# Side-chain replacements in an antibody Fv against a DUF1330 domain-containing protein

The antibody covers a mostly helical surface of its target, a DUF1330 domain-containing protein from Alphaproteobacteria. Alanines and leucines fill the middle of this patch, and charged residues line its edges. The structures and binding effects described here, however plausible, are computed predictions and have not been measured.

Target sequence: MHSAYLIVEIEVKDSQAYKAYTAATPAVVAKYGGEFIVRGGRVDTREGAAPAGRVVVIRFPSYEKARAFYDCEDYAALLALRLSITDSRAFIVEGAD

Starting Fv: VH: QVQLVQSGAEVKKPGSSVKVSCKASGGSIKNSQISWVRQAPGQGLEWMGWILQIIDYSNYAQKFQGRVIITADESSNTAYMELNSLKSEDTAVYYCAKLLFIRNKDGRILHPVGFDIWGQGTMVTVSS VL: DIVLTQTPLSLPVSLGDQASISCRSSQSVDDSSPYTSFHWYLQKPGQSPKLLIYKTSNRFSGVPDRFSGSGSGTDFTLKISRVEAEDLGVYFCSQLGRNFISTFGAGTKLELK

Predicted structure:
Amino acid sequence: MHSAYLIVEIEVKDSQAYKAYTAATPAVVAKYGGEFIVRGGRVDTREGAAPAGRVVVIRFPSYEKARAFYDCEDYAALLALRLSITDSRAFIVEGAD
Amino acid sequence: QVQLVQSGAEVKKPGSSVKVSCKASGGSIKNSQISWVRQAPGQGLEWMGWILQIIDYSNYAQKFQGRVIITADESSNTAYMELNSLKSEDTAVYYCAKLLFIRNKDGRILHPVGFDIWGQGTMVTVSS
Amino acid sequence: DIVLTQTPLSLPVSLGDQASISCRSSQSVDDSSPYTSFHWYLQKPGQSPKLLIYKTSNRFSGVPDRFSGSGSGTDFTLKISRVEAEDLGVYFCSQLGRNFISTFGAGTKLELK
Repeated sequence: MHSAYLIVEIEVKDSQAYKAYTAATPAVVAKYGGEFIVRGGRVDTREGAAPAGRVVVIRFPSYEKARAFYDCEDYAALLALRLSITDSRAFIVEGAD
Repeated sequence: QVQLVQSGAEVKKPGSSVKVSCKASGGSIKNSQISWVRQAPGQGLEWMGWILQIIDYSNYAQKFQGRVIITADESSNTAYMELNSLKSEDTAVYYCAKLLFIRNKDGRILHPVGFDIWGQGTMVTVSS
Repeated sequence: DIVLTQTPLSLPVSLGDQASISCRSSQSVDDSSPYTSFHWYLQKPGQSPKLLIYKTSNRFSGVPDRFSGSGSGTDFTLKISRVEAEDLGVYFCSQLGRNFISTFGAGTKLELK
């Protein structure tokens, strides 16, 4: 069973609302065994276009757990808010482990 | 299905405040985006603001900033709208409404739909 | 805020007529974004508003196919192909934008001649 990663690139459009979002997401992430391993750290772009805004990487114990997190009812309202207050892209990728 | 039931009609004097309740049943308010919308007699709809209880965050229309306070209480499954410094032009029916989002058939993309569920409305009359 | 201007404000009809209601927005409304939607609501006398159309042209559940929405950019239209008695009331256009900010048009009263 391989770990999986939710990767999000985030350009924040409303800092106050986004702060409230980031305070609430760890509890939902934890329900699915997720762990933040990158959360807005420095980015050094070597090739191609830079990531838009912040980079967040959340490791989950499986591909199925990462998808279940993204699809759950508890995250849906937070996701709707993030979409409304940011320009972002997100994808889930299975790890090699 | 979720239902929204509001508190009863109120008569208020200018300069006072009103607090209208909106109790949800058939679902939790925790993950719902609840908006407040008013309608003066014979007039159109005016959006006032929203709350999302799970993050304890409210946003208000600029017109009402400083006079309106929108709150929610998970334990009673109830949202509230308080309007301060009432004037006669605040006479209106006040509605709470739930914003619906739908995931597409893949379940992956959220799309806003609109206010699918409305409370019955609360008449607030401000007269001297 | 995005201002929505509806025309006409009053629309007298006979049953069976086609009806058309226009809504113009002060700024472009891009329905392709994940947080934007352009809506139509109907409010019958003594009732709360009811959602008819979302994302410009999608009928909400239970809405008859005689209702159709269209438009893009700043110009939006609701059409009723054959007006029935149950369609009488006030129609509002609405938009939902960034940070869940909503605005409504002033309304169009659909009424019998």

Numbering runs sequentially along each chain and follows no antibody scheme. Each trial modifies the current lead, the best design so far, and is compared with it.

## Heavy-chain L52E and light-chain R98E

Heavy-chain L52 rests on target A77 and L81. Light-chain R98 touches target K13, hydrogen-bonds to the T86 backbone and forms a salt bridge with D87. The pair ranks far worse than the starting design and is dropped. E52 keeps only A77, while E98 loses the arginine's contacts and lies near target D14. Charge repulsion and lost hydrophobic packing may both contribute.

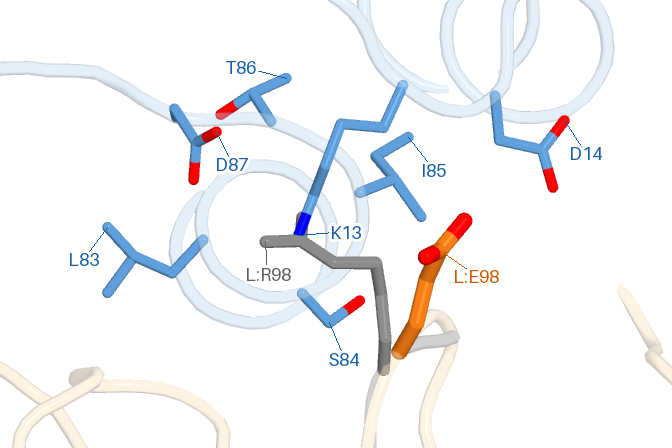
Light-chain R98E near target D14, T86 and D87, with the old side chain in gray, the new one in orange and target residues in blue. Only one of the repeated predictions is pictured each time, with dashes for its possible hydrogen bonds; the text goes by what most predictions agree on, which may be fewer bonds.

## Heavy-chain Y57T and L110W

Y57 lies across target Q16, A17 and A20, and L110 against target A76, L79 and A80. Replacing both is expected to reduce affinity sharply, so neither change is kept. T57 only grazes A20, and W110 retains just A76. Threonine is probably too short, and tryptophan may fit its site poorly.

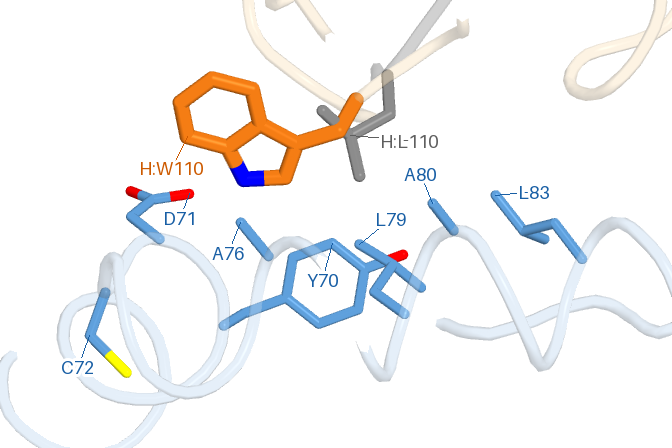
Heavy-chain L110W beside target A76, L79 and A80.

## Heavy-chain N31P and G107R, light-chain F100L

Heavy-chain N31 hydrogen-bonds to target D74, and G107 brushes target D71. Light-chain F100 contacts target A80, L81 and S84. The variant ranks about level, leaving the lead unchanged. P31 moves against target E73, R107 finds no stable partner, and L100 gives up L81. The hydrogen bond and the aromatic ring both seem dispensable, although opposing effects could cancel.

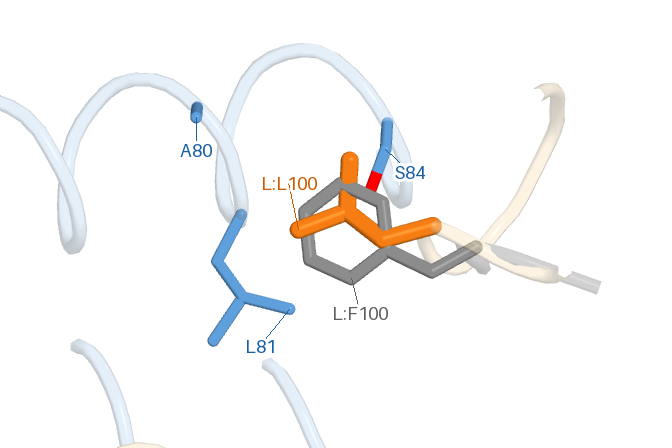
Light-chain F100L with target A80, L81 and S84.

## Heavy-chain F101Y and L110I, light-chain G97N

Heavy-chain F101 and L110 both press on target A80, while light-chain G97 skims target S84. This combination scores far below the lead and is discarded. Its binding arrangement cannot be modelled with confidence, so contacts offer no explanation.

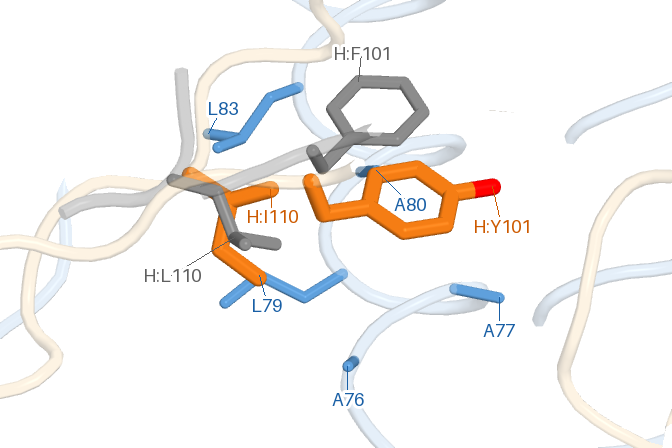
Heavy-chain L110I and F101Y near target A76, L79 and A80.

## Heavy-chain N31D and F101V

These replacements alter the N31 hydrogen bond to target D74 and the F101 contact with target A80. The result, expected to be a much weaker binder, is set aside. D31 brings negative charge close to target E73, and V101 has no lasting contact. Repulsion and insufficient reach are both plausible causes.

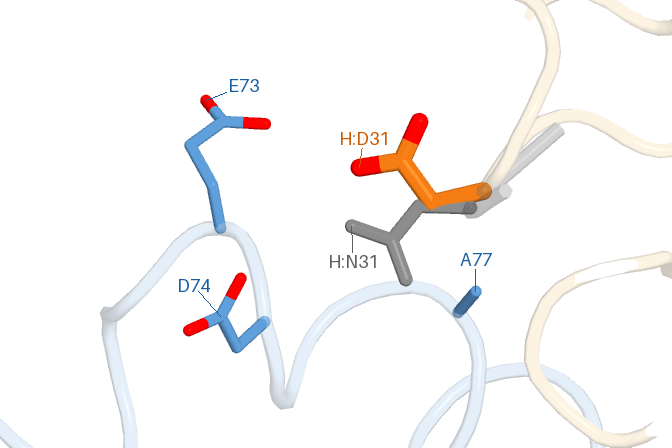
Heavy-chain N31D beside target E73 and D74.

## Heavy-chain D106G and light-chain F100M

Heavy-chain D106 has no steady partner, whereas light-chain F100 meets target A80, L81 and S84. The variant ranks better and becomes the current lead. M100 keeps A80 and L81, and G106 stays clear of the target. Heavy-chain R103 gains a salt bridge with target D71, and heavy-chain R108 no longer crowds target R67. Removing the aspartate may let the heavy-chain loop settle more favorably, but methionine's share cannot be separated.

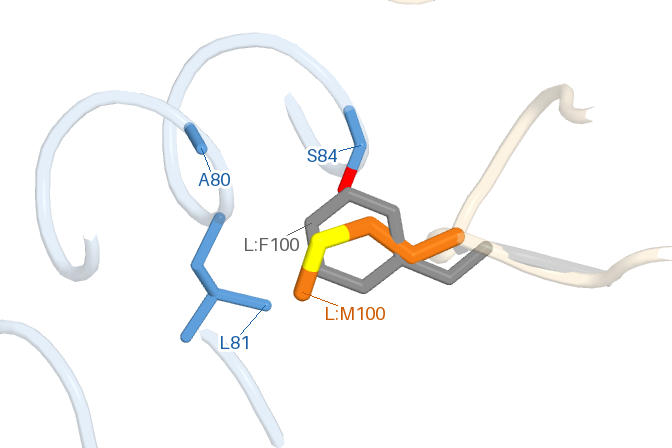
Light-chain F100M with target A80, L81 and S84.

## Heavy-chain I54L and light-chain R98V

Heavy-chain I54 sits on target L78, and light-chain R98 holds target T86 and D87. Together the replacements are expected to hurt badly, and the lead stands. L54 preserves its contact, but V98 merely brushes target K13 and S84. The missing salt bridge and hydrogen bond are the likelier cause, though heavy-chain packing also thins elsewhere.

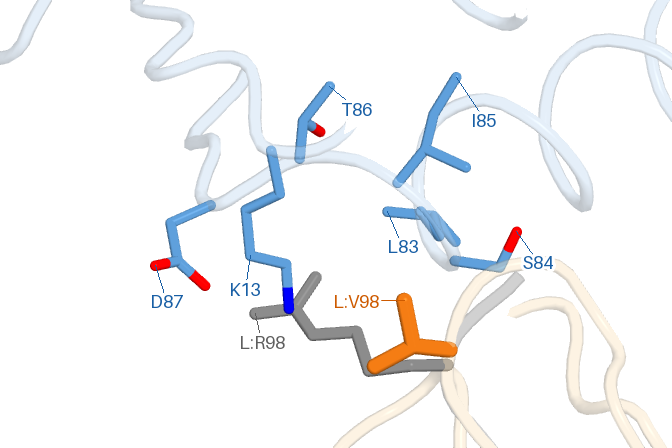
Light-chain R98V near target K13, S84, T86 and D87.

## Heavy-chain L110F

L110 covers target A76, L79 and A80. With phenylalanine there, the ranking is essentially unchanged and leucine stays. F110 keeps these contacts and adds target L83. The site evidently accepts a ring of this size, but extra contact brings no predicted gain.

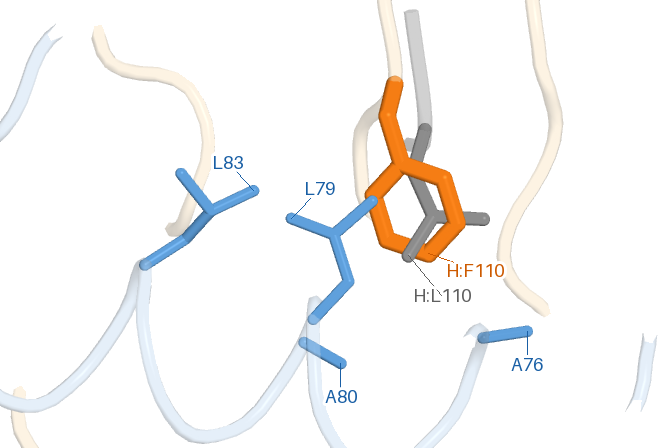
Heavy-chain L110F against target A76, L79, A80 and L83.

## Heavy-chain W50Y, light-chain Y35S and R98Y

Heavy-chain W50 leans on target L81, light-chain Y35 on target L83 and S84, and light-chain R98 pairs with target D87. The design scores far below the lead and goes no further. Y50 nearly loses L81. S35 hydrogen-bonds to the L83 backbone, and Y98 to target D14 and the K13 backbone. These new bonds apparently cannot offset the lost packing and salt bridge.

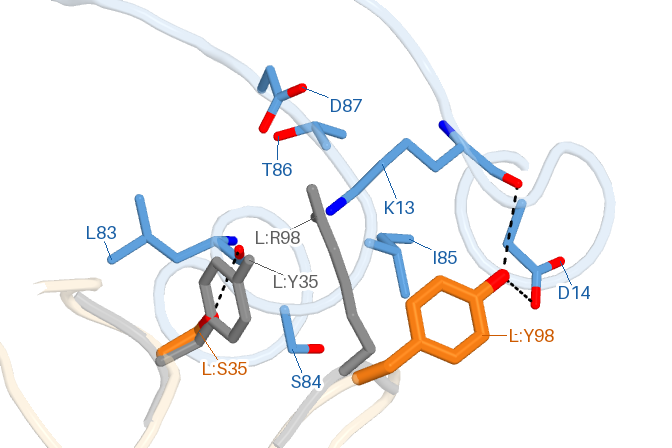
Light-chain R98Y and Y35S near target K13, D14, L83 and D87.

## Light-chain M100E

M100 touches target A80 and L81. Glutamate is expected to leave affinity much the same and is not adopted. E100 still meets L81, presumably through its methylene groups. This tolerance suggests that methionine itself is not essential to the earlier gain.

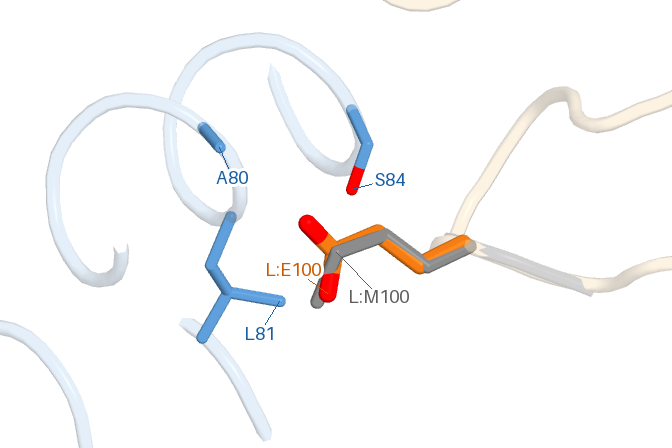
Light-chain M100E beside target A80, L81 and S84.

## Heavy-chain I55R, light-chain Y35Q and R98F

Heavy-chain I55 contacts target A20 and A24. Light-chain Y35 covers target L83 and S84, and R98 bonds to target T86 and D87. Ranking far worse, the variant is rejected. R55 shifts to target A23 and A24, Q35 adds a hydrogen bond to the L83 backbone, and F98 lies on target K13 and I85. Aromatic packing seems a poor substitute for arginine's charge, though the other replacements may share the blame.

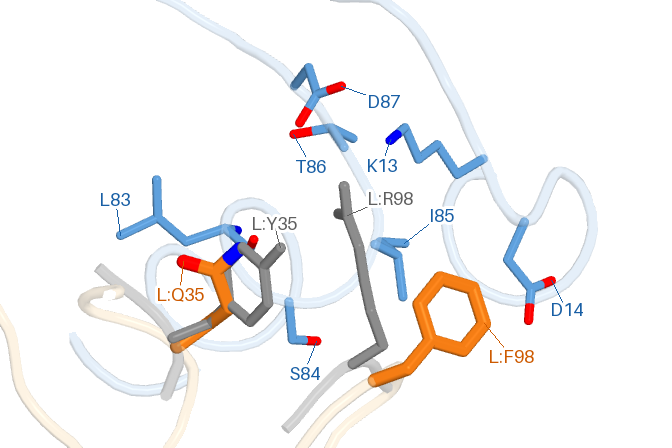
Light-chain R98F and Y35Q near target K13, L83, I85 and D87.

## Light-chain Y35V

Y35 rests against target L83 and S84. Valine here is expected to reduce affinity, so tyrosine remains. V35 touches the same residues, but neighboring light-chain P34 loses L83. The larger ring may cover this surface better and help position its loop.

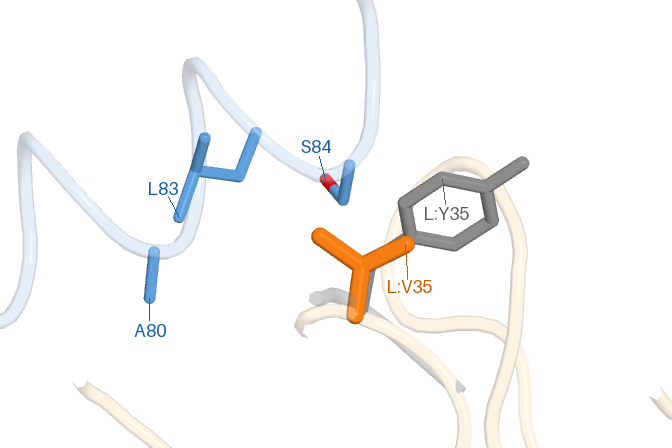
Light-chain Y35V with target L83 and S84.

## Heavy-chain F101L and G107D, light-chain P34Y

Heavy-chain F101 meets target A80, G107 grazes target D71, and light-chain P34 touches target L83. The variant scores about even with the lead, which is retained. L101 moves to target A76, D107 has no stable contact, and Y34 keeps L83. Heavy-chain I109 gains packing on target Y70 and L79, perhaps balancing the loss of heavy-chain R103's hydrogen bond to the Y70 backbone.

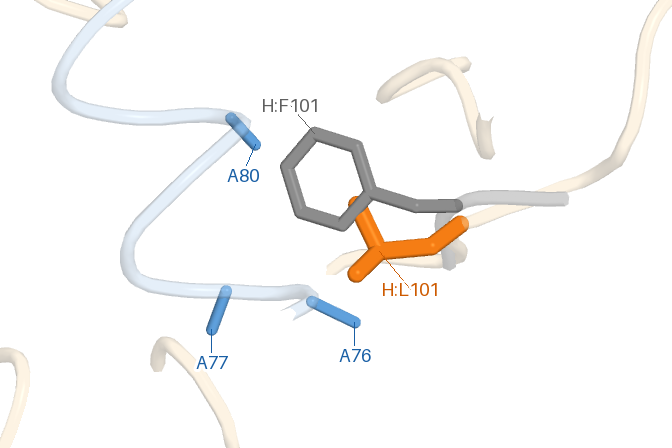
Heavy-chain F101L near target A76, A77 and A80.

## Heavy-chain I54M and Y57M, light-chain R98Q

Heavy-chain I54 contacts target L78, Y57 spans target Q16, A17 and A20, and light-chain R98 engages target T86 and D87. This design is expected to be a far weaker binder and is abandoned. M54 adds target D74, M57 trades Q16 and A20 for target L81, and Q98 touches only target K13. Glutamine is polar but cannot form the salt bridge, and losing the tyrosine ring probably adds to the cost.

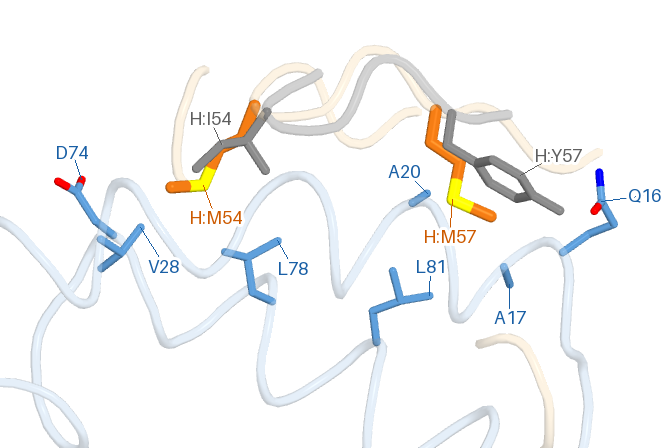
Heavy-chain Y57M and I54M near target A17, A20, L78 and L81.

## Heavy-chain N31L, L52I and I55V

N31 hydrogen-bonds to target D74, L52 touches target L81, and I55 lies on target A20 and A24. The combination scores above the lead and replaces it. L31 packs against D74, I52 makes only glancing contacts, and V55 nestles among target A20, L78 and L81. The shorter valine may suit this hydrophobic space between helices, although no replacement can be credited alone.

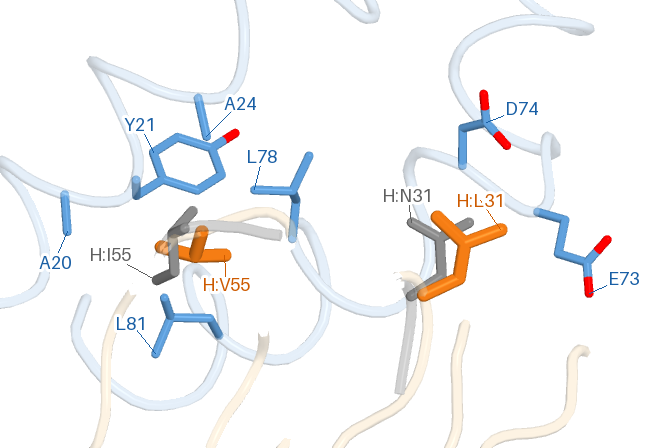
Heavy-chain I55V and N31L with target A20, D74, L78 and L81.

## Heavy-chain N104T and H111I, light-chain N99G

Heavy-chain N104 and H111 have no steady target contacts. Light-chain N99 hydrogen-bonds to target D14, touches I85 and shares a backbone hydrogen bond with S84. The variant ranks worse and is not carried forward. T104 and I111 remain unengaged, and G99 keeps only the backbone bond. Losing the asparagine side chain is the most direct explanation, though indirect heavy-chain effects are possible.

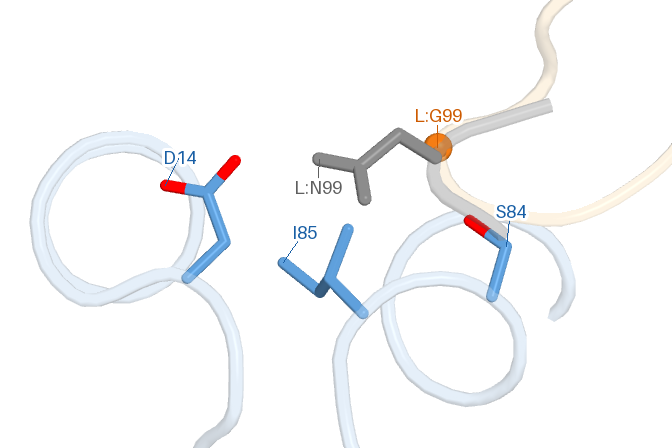
Light-chain N99G beside target D14, S84 and I85.

## Heavy-chain V55A

V55 sits against target A20, L78 and L81. Alanine is expected to enhance affinity, and this design takes the lead. A55 only lightly touches those residues and target A24, so contacts alone do not explain the gain. Less bulk may relieve crowding, consistent with the earlier results for valine and arginine here.

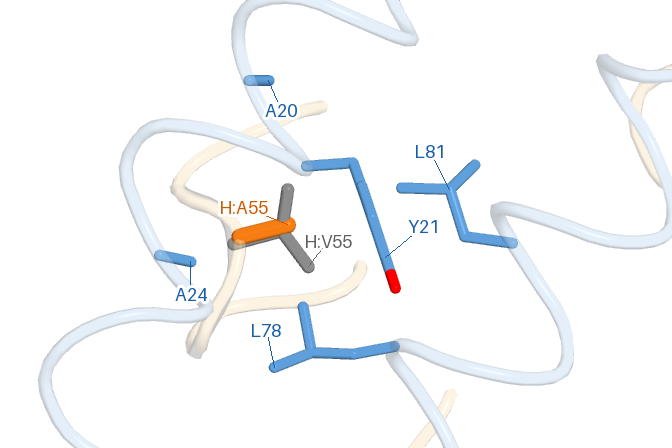
Heavy-chain V55A among target A20, A24, L78 and L81.

## The resulting design

The best design carries heavy-chain N31L, L52I, I55A and D106G with light-chain F100M. It ranks far better than the starting Fv, and its interface is modelled with confidence.

Final Fv: VH: QVQLVQSGAEVKKPGSSVKVSCKASGGSIKLSQISWVRQAPGQGLEWMGWIIQIADYSNYAQKFQGRVIITADESSNTAYMELNSLKSEDTAVYYCAKLLFIRNKGGRILHPVGFDIWGQGTMVTVSS VL: DIVLTQTPLSLPVSLGDQASISCRSSQSVDDSSPYTSFHWYLQKPGQSPKLLIYKTSNRFSGVPDRFSGSGSGTDFTLKISRVEAEDLGVYFCSQLGRNMISTFGAGTKLELK

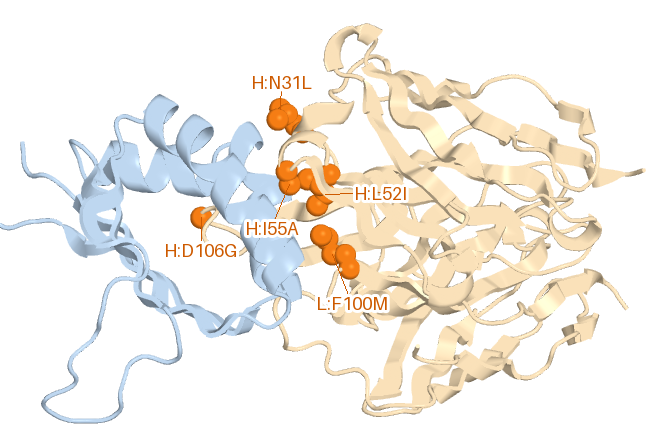
The final complex, with the target in pale blue, the binder in pale orange and side chains that differ from the start as orange spheres.

## What the target wants from a binder

The predictions favor hydrophobic cover over the target's central helices. Heavy-chain W50 and I54 meet target L81 and L78, while heavy-chain F101 and L110 cover the surface around target A80. Leucine or phenylalanine appears acceptable at either of the latter positions. Tyrosine is favored at light-chain 35, over target L83 and S84, and probably at heavy-chain 57, over target Q16, A17 and A20. Heavy-chain 55 does best with a small side chain, whereas light-chain 100 is permissive.

At the acidic edges, the predictions favor keeping light-chain R98 against target D87 and light-chain N99 against target D14, while heavy-chain R103 pairs with target D71 in the best design. Every variant lacking R98 ranks far worse, although each carries other replacements too. The main things to avoid are losing that arginine, shrinking the tyrosines, adding bulk at heavy-chain 55, and placing negative charge at heavy-chain 31 or light-chain 98, where it faces the target's own carboxylates.